Tuning a nanobody against an ATP-grasp domain-containing protein

The target is an ATP-grasp domain-containing protein from Hyphomicrobiales bacteria, possibly just one domain of it. The binder is a nanobody, numbered sequentially along its chain.

Target sequence: MAQSDFVRYSGGMTQDQDIPNNVKRAVEKVLRDRLGPAGFSGADIRADRDVDGDPILLVDVNYNFVDRPISSKITFGLPTEVRKALISLGESRFPQIRHHFNEQQKIAS

Starting nanobody: QVQLQESGGGLVQPGGSLRLSCAASGSTSGIEDMGWYRQPPGKQREWVATISRDLTEYYADSVKGRFAISRDNAKNTVYLQMNDLKPEDTAVYYCNAKLGDGESWGQGTQVTVSS

Structure prediction before any mutation:
Amino acid sequence: MAQSDFVRYSGGMTQDQDIPNNVKRAVEKVLRDRLGPAGFSGADIRADRDVDGDPILLVDVNYNFVDRPISSKITFGLPTEVRKALISLGESRFPQIRHHFNEQQKIAS
Amino acid sequence: QVQLQESGGGLVQPGGSLRLSCAASGSTSGIEDMGWYRQPPGKQREWVATISRDLTEYYADSVKGRFAISRDNAKNTVYLQMNDLKPEDTAVYYCNAKLGDGESWGQGTQVTVSS
């Protein structure tokens, strides 16, 4: 099985019912607060499993193009911040965060 | 200095899959980000995906949901799993490594998606 972005769960729509709305909102708030300067435009959050079969929250973050370089450091510590919000709500699954940019977007280290 | 060697390119039908590898050698302790770019026939090279040393993954929108980048820091190797390949993915794929304010490029590997 490819990395988690190709996992297709049988019963697809019932997977989203396993994520409480308050969990989704909390994750989206963390993302918006941290990634707004980078052009954050939304996130898709789904239940999934990693390559070892452990349950995760797959978080696909989408961005609008911004006509300037975006520092890769803007995402430093983001998984930890998201994990803290999840724990505070009783959500035990780890977040796997992927970032989707326009192919012309410059990302600087 | 860092040398990059790509492998895994080839000819595949639409809907197929390929896995690219890029091994880094030389003075690899300074590598920060690694990634993939591609140059389609007659077009300028375009960014595909990047993975940071802390394993954060970044993708171009055109490959969202189809490509997966991964990295083995112990082997100094980056991978690109390419699924659901389309004719538009036909290109020479280049590995890239960023070192402080410099970078290194591989020689490229051809990927051709044709029925």
């Amino acid at each position: 099985m490819a990395q988690s972005d190709f996992v297709r769960y049988s019963g697809g729509m019932t997977q989203d019912q396993d994520i409480p709305n308050n969990v989704k909102r909390a994750v989206e708030k963390v993302l918006r607060d941290r990634l707004g300067p980078a052009g954050f435009s939304g996130a898709d959050i789904r239940a999934d499993r990693d390559v070892d079969g452990d349950p995760i929250l797959l978080v696909d973050v989408n961005y609008n193009f911004v006509d300037r370089p975006i520092s890769s450091k803007i995402t430093f510590g983001l998984p930890t911040e998201v994990r803290k919000a999840l724990i505070s709500l009783g959500e035990s699954r780890f977040p796997q965060i992927r970032h989707h940019f326009n192919e012309q977007q410059k990302i600087a280290s | 200095q860092v040398q990059l060697q790509e492998s895994g390119g080839g000819l595949v039908q639409p809907g197929g899959s390929l896995r690219l590898s890029c091994a880094a050698s030389g003075s690899t302790s300074g590598i920060e980000d690694m990634g993939w770019y591609r140059q389609p026939p007659g077009k300028q090279r375009e960014w595909v995906a990047t993975i940071s040393r802390d394993l954060t993954e970044y993708y171009a929108d055109s490959v969202k949901g189809r490509f997966a980048i991964s990295r083995d820091n112990a082997k100094n190797t980056v991978y690109l799993q390419m699924n659901d390949l389309k004719p538009e993915d036909t290109a020479v794929y280049y590995c890239n490594a960023k070192l402080g304010d410099g970078e290194s490029w591989g020689q490229g590997t051809q990927v051709t998606v044709s029925s």

The site on the target includes helical residues Ser72 and Thr75, a strand running through Arg98 to Phe101, the loop leading on to Ser109, and strand residues Asp44 and Asn62. The nanobody's CDR2 lies along the first of these strands, sharing backbone hydrogen bonds with it. All structures and outcomes here are computed predictions, untested by experiment.

Every trial changes one nanobody residue in the baseline, the best design up to that point.

1. What does p.Asp33Leu do in CDR1? Predicted binding is much stronger, and this design becomes the baseline. Aspartate makes a hydrogen bond to the target's Ser109, whereas leucine rests against Ser72, Ala108 and Ser109, and the nanobody's Glu32 now meets Ser109 too. Leucine probably fills the space among these small residues without the cost of burying a charge.

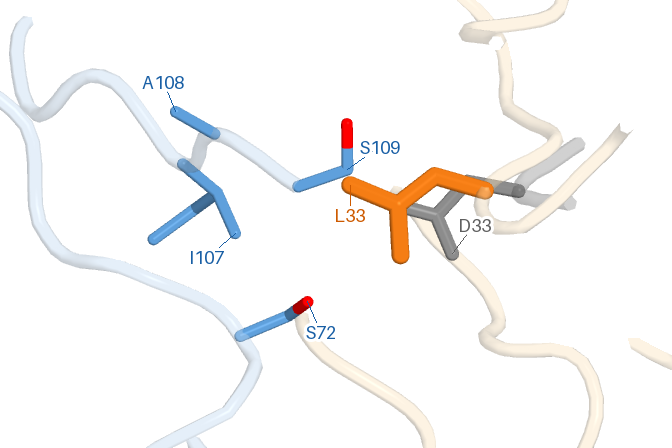
Close-up of p.Asp33Leu, with the old side chain gray, the new one orange, and target residues Ser72, Ile107, Ala108 and Ser109 blue. Dashes in these pictures mark polar contacts in a single prediction; the description keeps to bonds found in a majority of the models.

2. How does p.Tyr58Ala fare in CDR2? It is computed to be highly unfavorable. Tyrosine lies against the target's Ser72, Thr75, His99 and Phe101 and hydrogen-bonds to Thr75. Alanine yields no reliable complex, probably because a methyl group cannot span helix and strand.

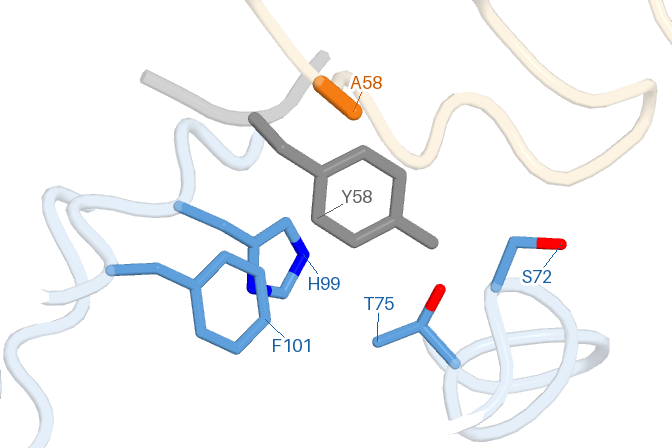
Position 58 in p.Tyr58Ala, with target Ser72, Thr75, His99 and Phe101.

3. What follows from p.Glu57Tyr, one position earlier? The change is predicted to be severely damaging. Glutamate hydrogen-bonds backbone to backbone with the target's His99, but the variant cannot be placed with confidence. Tyrosine has the same backbone groups, so that contact does not explain the loss. Ring bulk or the missing negative charge near the target's Arg98 may be responsible.

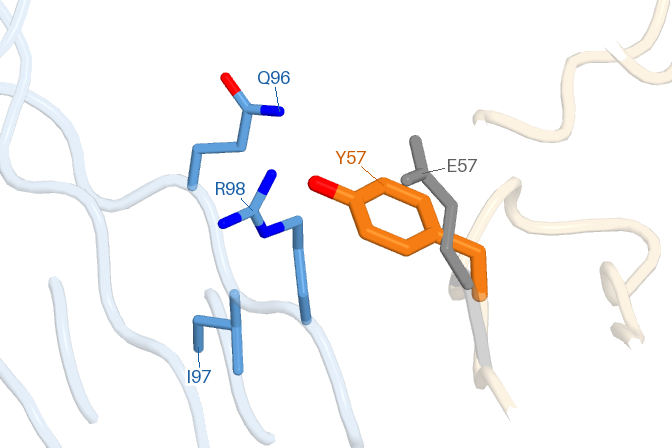
The p.Glu57Tyr variant laid onto the baseline pose, beside target Gln96, Ile97 and Arg98.

4. What is the effect of p.Tyr58Arg? Predicted binding is far weaker, with no dependable pose. Arginine is long and can donate hydrogen bonds, but a flexible, charged chain seems a poor substitute for a ring against the target's His99 and Phe101.

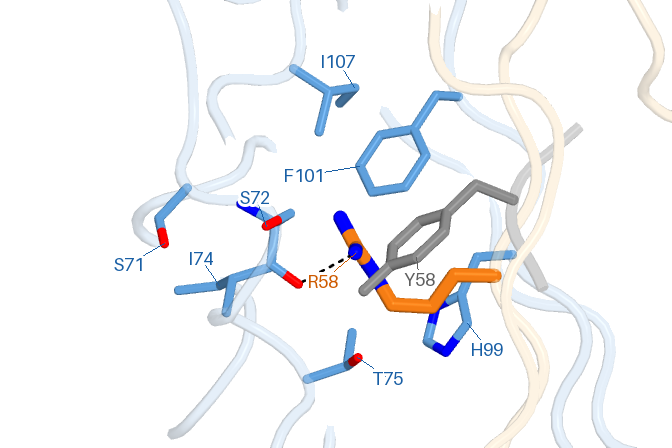
A view of p.Tyr58Arg among target residues including Ser72, Thr75, His99 and Phe101.

5. And p.Tyr58Leu? This is computed to be very unfavorable, and the binding mode becomes uncertain. Leucine is hydrophobic but shorter than tyrosine and not flat, which suggests that nonpolar character alone is insufficient between the target's helix and strand.

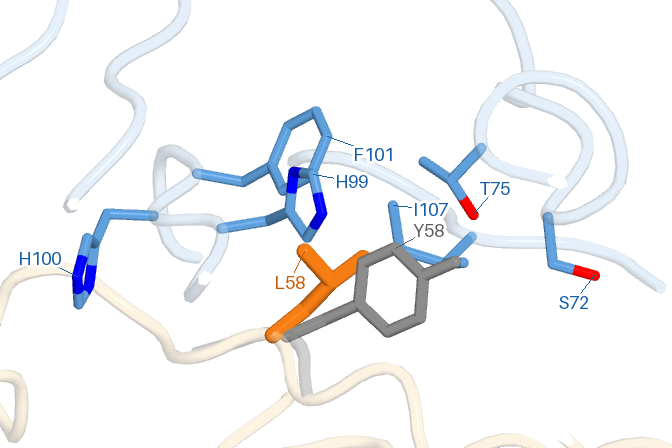
The p.Tyr58Leu variant superposed on the baseline pose, with target residues including Ser72, Thr75, His99 and Phe101.

6. How does p.Tyr58Thr compare with the baseline? Predicted binding is much weaker, and no convincing complex emerges. Threonine offers a hydroxyl, as tyrosine does, but on a short branch that probably cannot cover the same target surface.

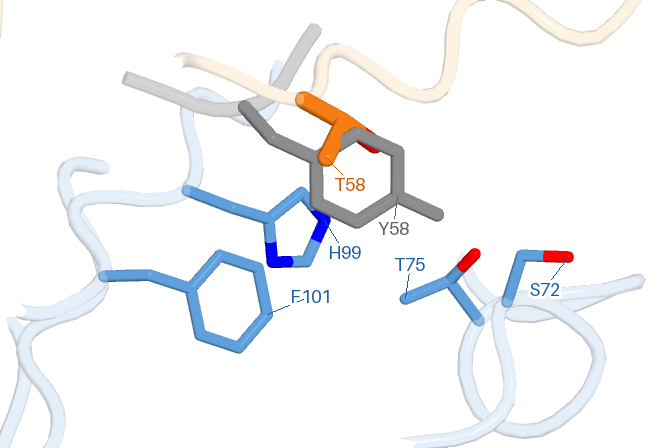
Close-up of p.Tyr58Thr with target Ser72, Thr75, His99 and Phe101.

7. What happens with p.Tyr59Ser, also in CDR2? Predicted binding is weaker. The backbone hydrogen bonds to the target's His99 and Phe101 survive, but tyrosine's packing against Arg98 and His100 gives way to a hydrogen bond with His100. That bond apparently does not repay the lost ring surface.

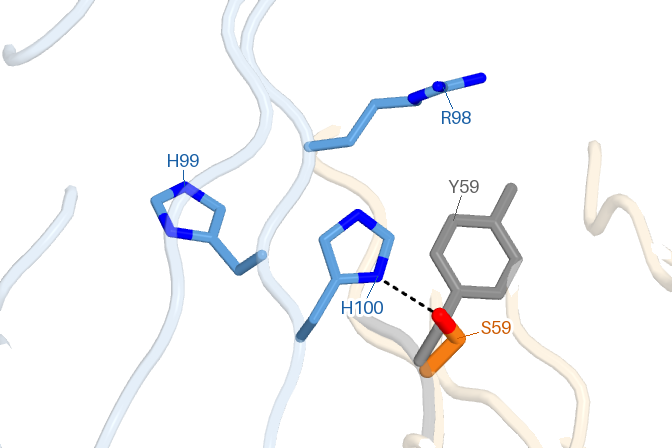
Position 59 in p.Tyr59Ser, beside target Arg98, His99 and His100.

8. What does p.Tyr58Phe bring? It is predicted to be advantageous and joins Leu33 in the baseline. The ring still touches the target's Ser72, Thr75, His99 and Phe101. The hydrogen bond to Thr75 disappears, while the nanobody's Thr56 gains contact with that residue. The ring thus seems to be what counts, and removing its hydroxyl may let CDR2 settle more snugly.

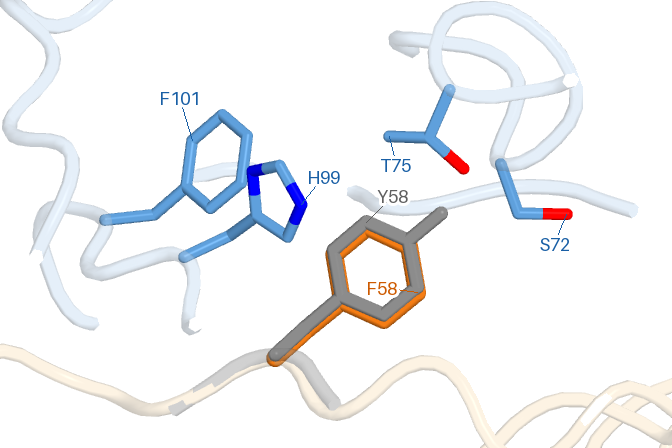
A view of p.Tyr58Phe with target Ser72, Thr75, His99 and Phe101.

9. How does the new baseline respond to p.Phe58Ile? The change is computed to be strongly unfavorable, leaving no trustworthy pose. Like leucine, branched isoleucine presumably cannot reproduce the flat face that phenylalanine presents to the target's helix and strand.

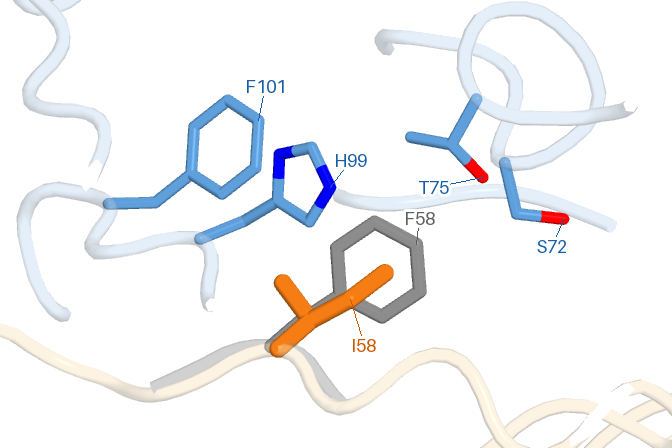
Close-up of p.Phe58Ile among target Ser72, Thr75, His99 and Phe101.

10. What about p.Phe58Gly? Predicted binding is far weaker, and the nanobody has no well-defined placement. Glycine removes the side chain that bridges the target's Thr75 and Phe101, and may also loosen the CDR2 backbone.

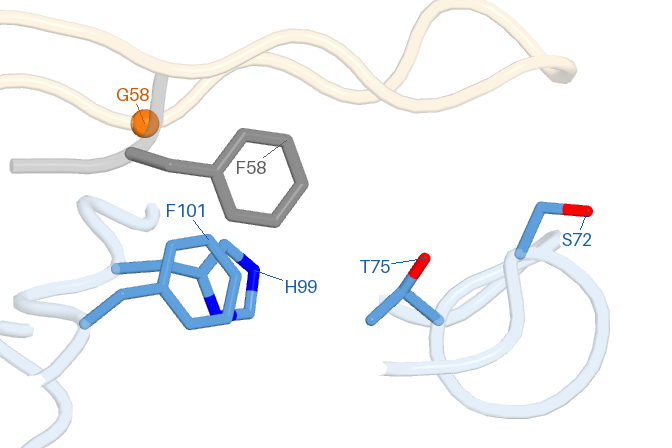
Position 58 in p.Phe58Gly, with target Ser72, Thr75, His99 and Phe101.

11. What results from p.Thr56Tyr in CDR2? It is predicted to be highly damaging. Threonine sits against the target's Thr75, whereas tyrosine gives no reliable complex. A large ring may crowd the helix.

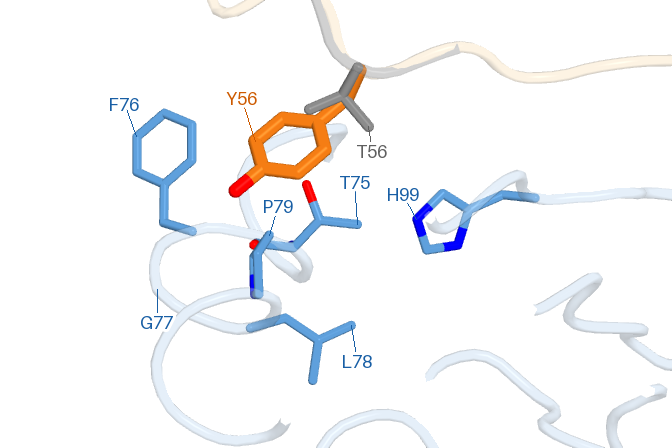
The p.Thr56Tyr variant laid onto the baseline pose, near target residues including Thr75, Phe76 and His99.

12. How does p.Tyr59Phe turn out? Predicted binding is much weaker. Both residues lie against the target's His100 and make the same backbone hydrogen bonds to His99 and Phe101, so the contacts do not account for the drop. Removing a hydroxyl evidently has opposite predicted effects at neighboring positions 58 and 59.

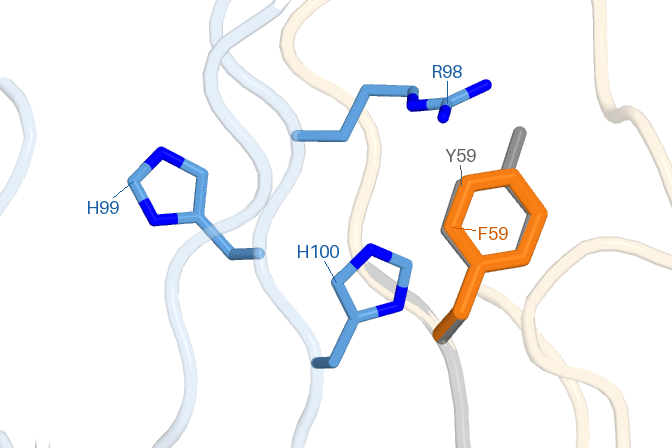
Close-up of p.Tyr59Phe beside target Arg98, His99 and His100.

13. What does p.Tyr59Arg do? It is computed to be very unfavorable. Arginine keeps the backbone bonds at 59, but gives up packing on the target's His100 and brings a positive charge near the target's Arg98. Although the nanobody's Phe58 gains contact with Ile107, it and Glu57 both lose His99, and the salt bridge from its Lys64 to the target's Asp44 breaks. Charge repulsion plausibly unsettles this whole stretch.

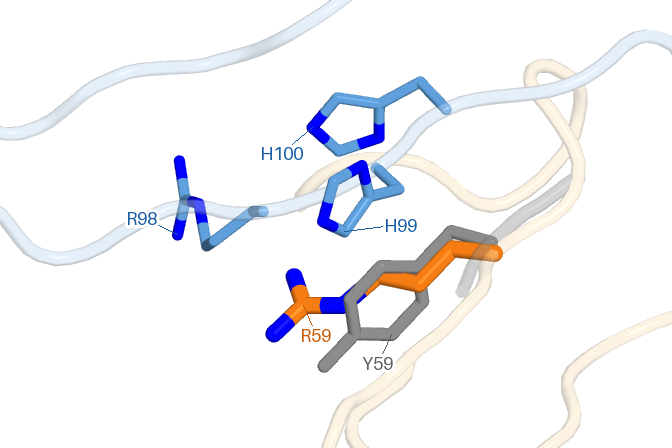
A view of p.Tyr59Arg with target Arg98, His99 and His100.

14. And p.Tyr59Asn? Predicted binding is weaker. Asparagine keeps the backbone bonds and the contact with the target's His100, and the nanobody's Phe58 also reaches Ile107, so the contacts offer no clear cause. Serine and asparagine cost less here than phenylalanine or arginine, hinting that an uncharged polar group helps, ideally on a ring.

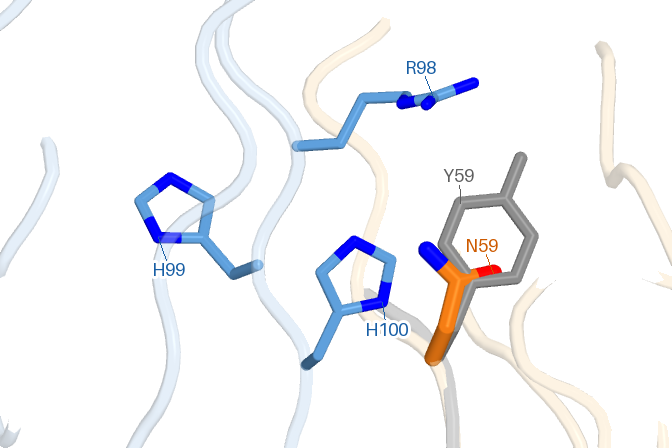
Position 59 in p.Tyr59Asn, next to target Arg98, His99 and His100.

15. What is the outcome of p.Thr56Leu? The change is predicted to be severely damaging, and the pose is unresolved. Both replacements at 56 are larger than threonine and lack its short polar branch, so tight space beside the target's Thr75 or a disturbed CDR2 shape could explain both.

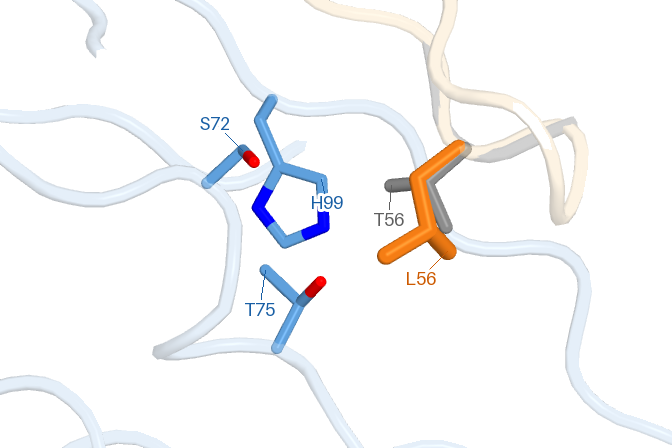
The p.Thr56Leu variant superposed on the baseline pose, with target Ser72, Thr75 and His99.

16. How does p.Leu33Ala fare in CDR1? Predicted binding is far weaker, with no dependable complex. Alanine is nonpolar but probably too short to fill leucine's place among the target's Ser72, Ala108 and Ser109. The gain in trial 1 therefore seems to require bulk, beyond simply removing a charge.

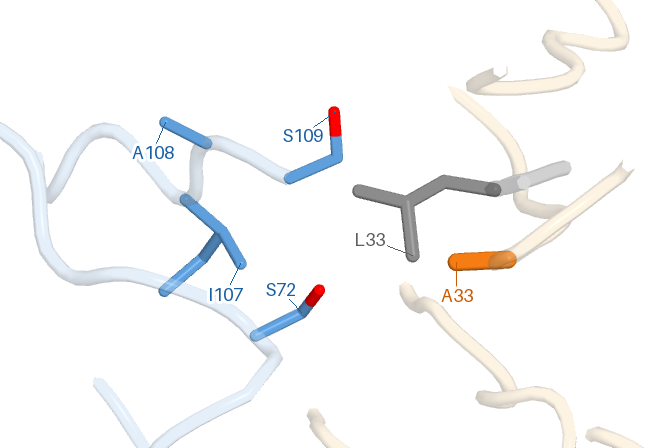
Close-up of p.Leu33Ala with target Ser72, Ile107, Ala108 and Ser109.

17. What follows from p.Glu32Asp, next door? It is predicted to be tolerated, with essentially no change, and the baseline keeps Glu32. Aspartate retains glutamate's contact with the target's Ser109, adding a hydrogen bond to it and a salt bridge to Lys73, while the nanobody's Phe58 picks up Ile107. The new polar bonds may merely replace equally good ones with water.

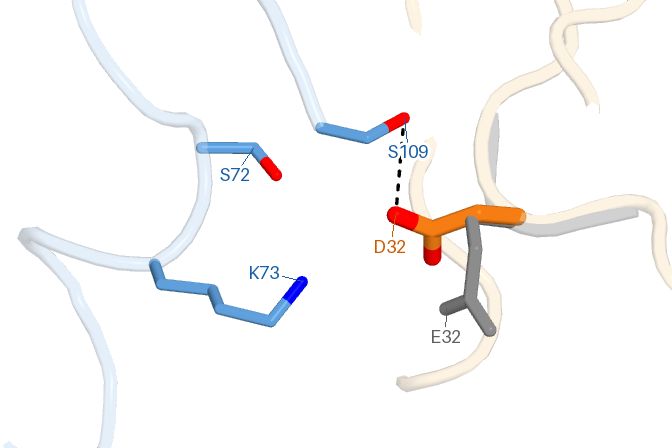
A view of p.Glu32Asp near target Ser72, Lys73 and Ser109.

18. What is the effect of p.Lys98Leu in CDR3? It is computed to be highly unfavorable, and no credible pose is found. The nanobody's lysine only grazes the target's Ile107 and Ser109, which hardly explains so large a loss. It may instead help shape CDR3.

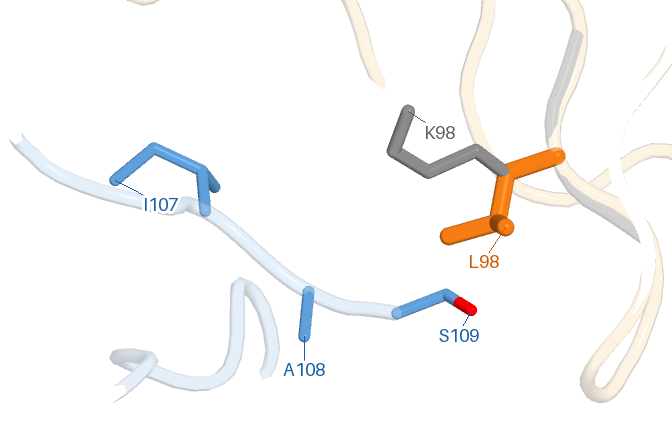
The p.Lys98Leu variant laid onto the baseline pose, beside target Ile107, Ala108 and Ser109.

The best design overall is p.Asp33Leu + p.Tyr58Phe. Its interface is modelled with confidence, and its predicted binding is much stronger than that of the starting nanobody.

Final nanobody: QVQLQESGGGLVQPGGSLRLSCAASGSTSGIELMGWYRQPPGKQREWVATISRDLTEFYADSVKGRFAISRDNAKNTVYLQMNDLKPEDTAVYYCNAKLGDGESWGQGTQVTVSS

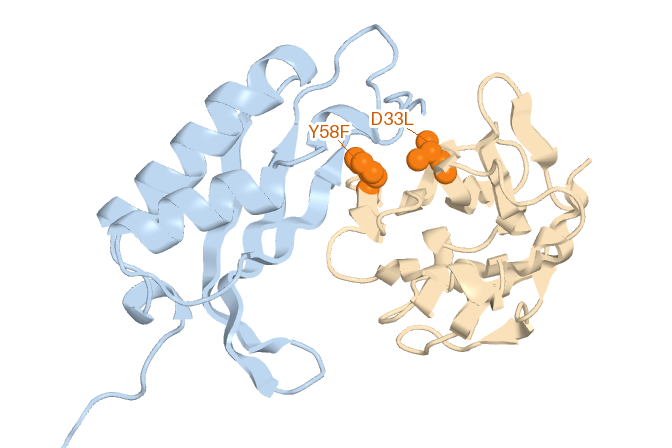
The whole final complex, with the target pale blue, the nanobody pale orange, and the side chains changed by p.Asp33Leu + p.Tyr58Phe as orange spheres.

For this target, the predictions favor a binder that pairs its CDR2 backbone with the strand at His99 and Phe101 and fills the surfaces alongside. Binder position 58 needs an aromatic ring, preferably phenylalanine, against the target's Ser72, Thr75, His99 and Phe101. Position 33 does best with leucine's nonpolar bulk near Ser72 and Ala108, and position 59 with tyrosine, hydroxyl included, against His100. Position 32 accepts either acidic residue.

The nanobody's framework also contributes in the model: Trp47 lies against the target's Phe101, Glu103 and Ile107, Asp61 extends the backbone pairing, and Lys64 forms a salt bridge with Asp44. These positions are never varied, so their preferences are unknown.

The predictions favor keeping the binder's Thr56, Glu57 and Lys98. They argue against bulky residues at 56, nonaromatic ones at 58, a smaller side chain at 33, and a positive charge at 59 facing the target's Arg98.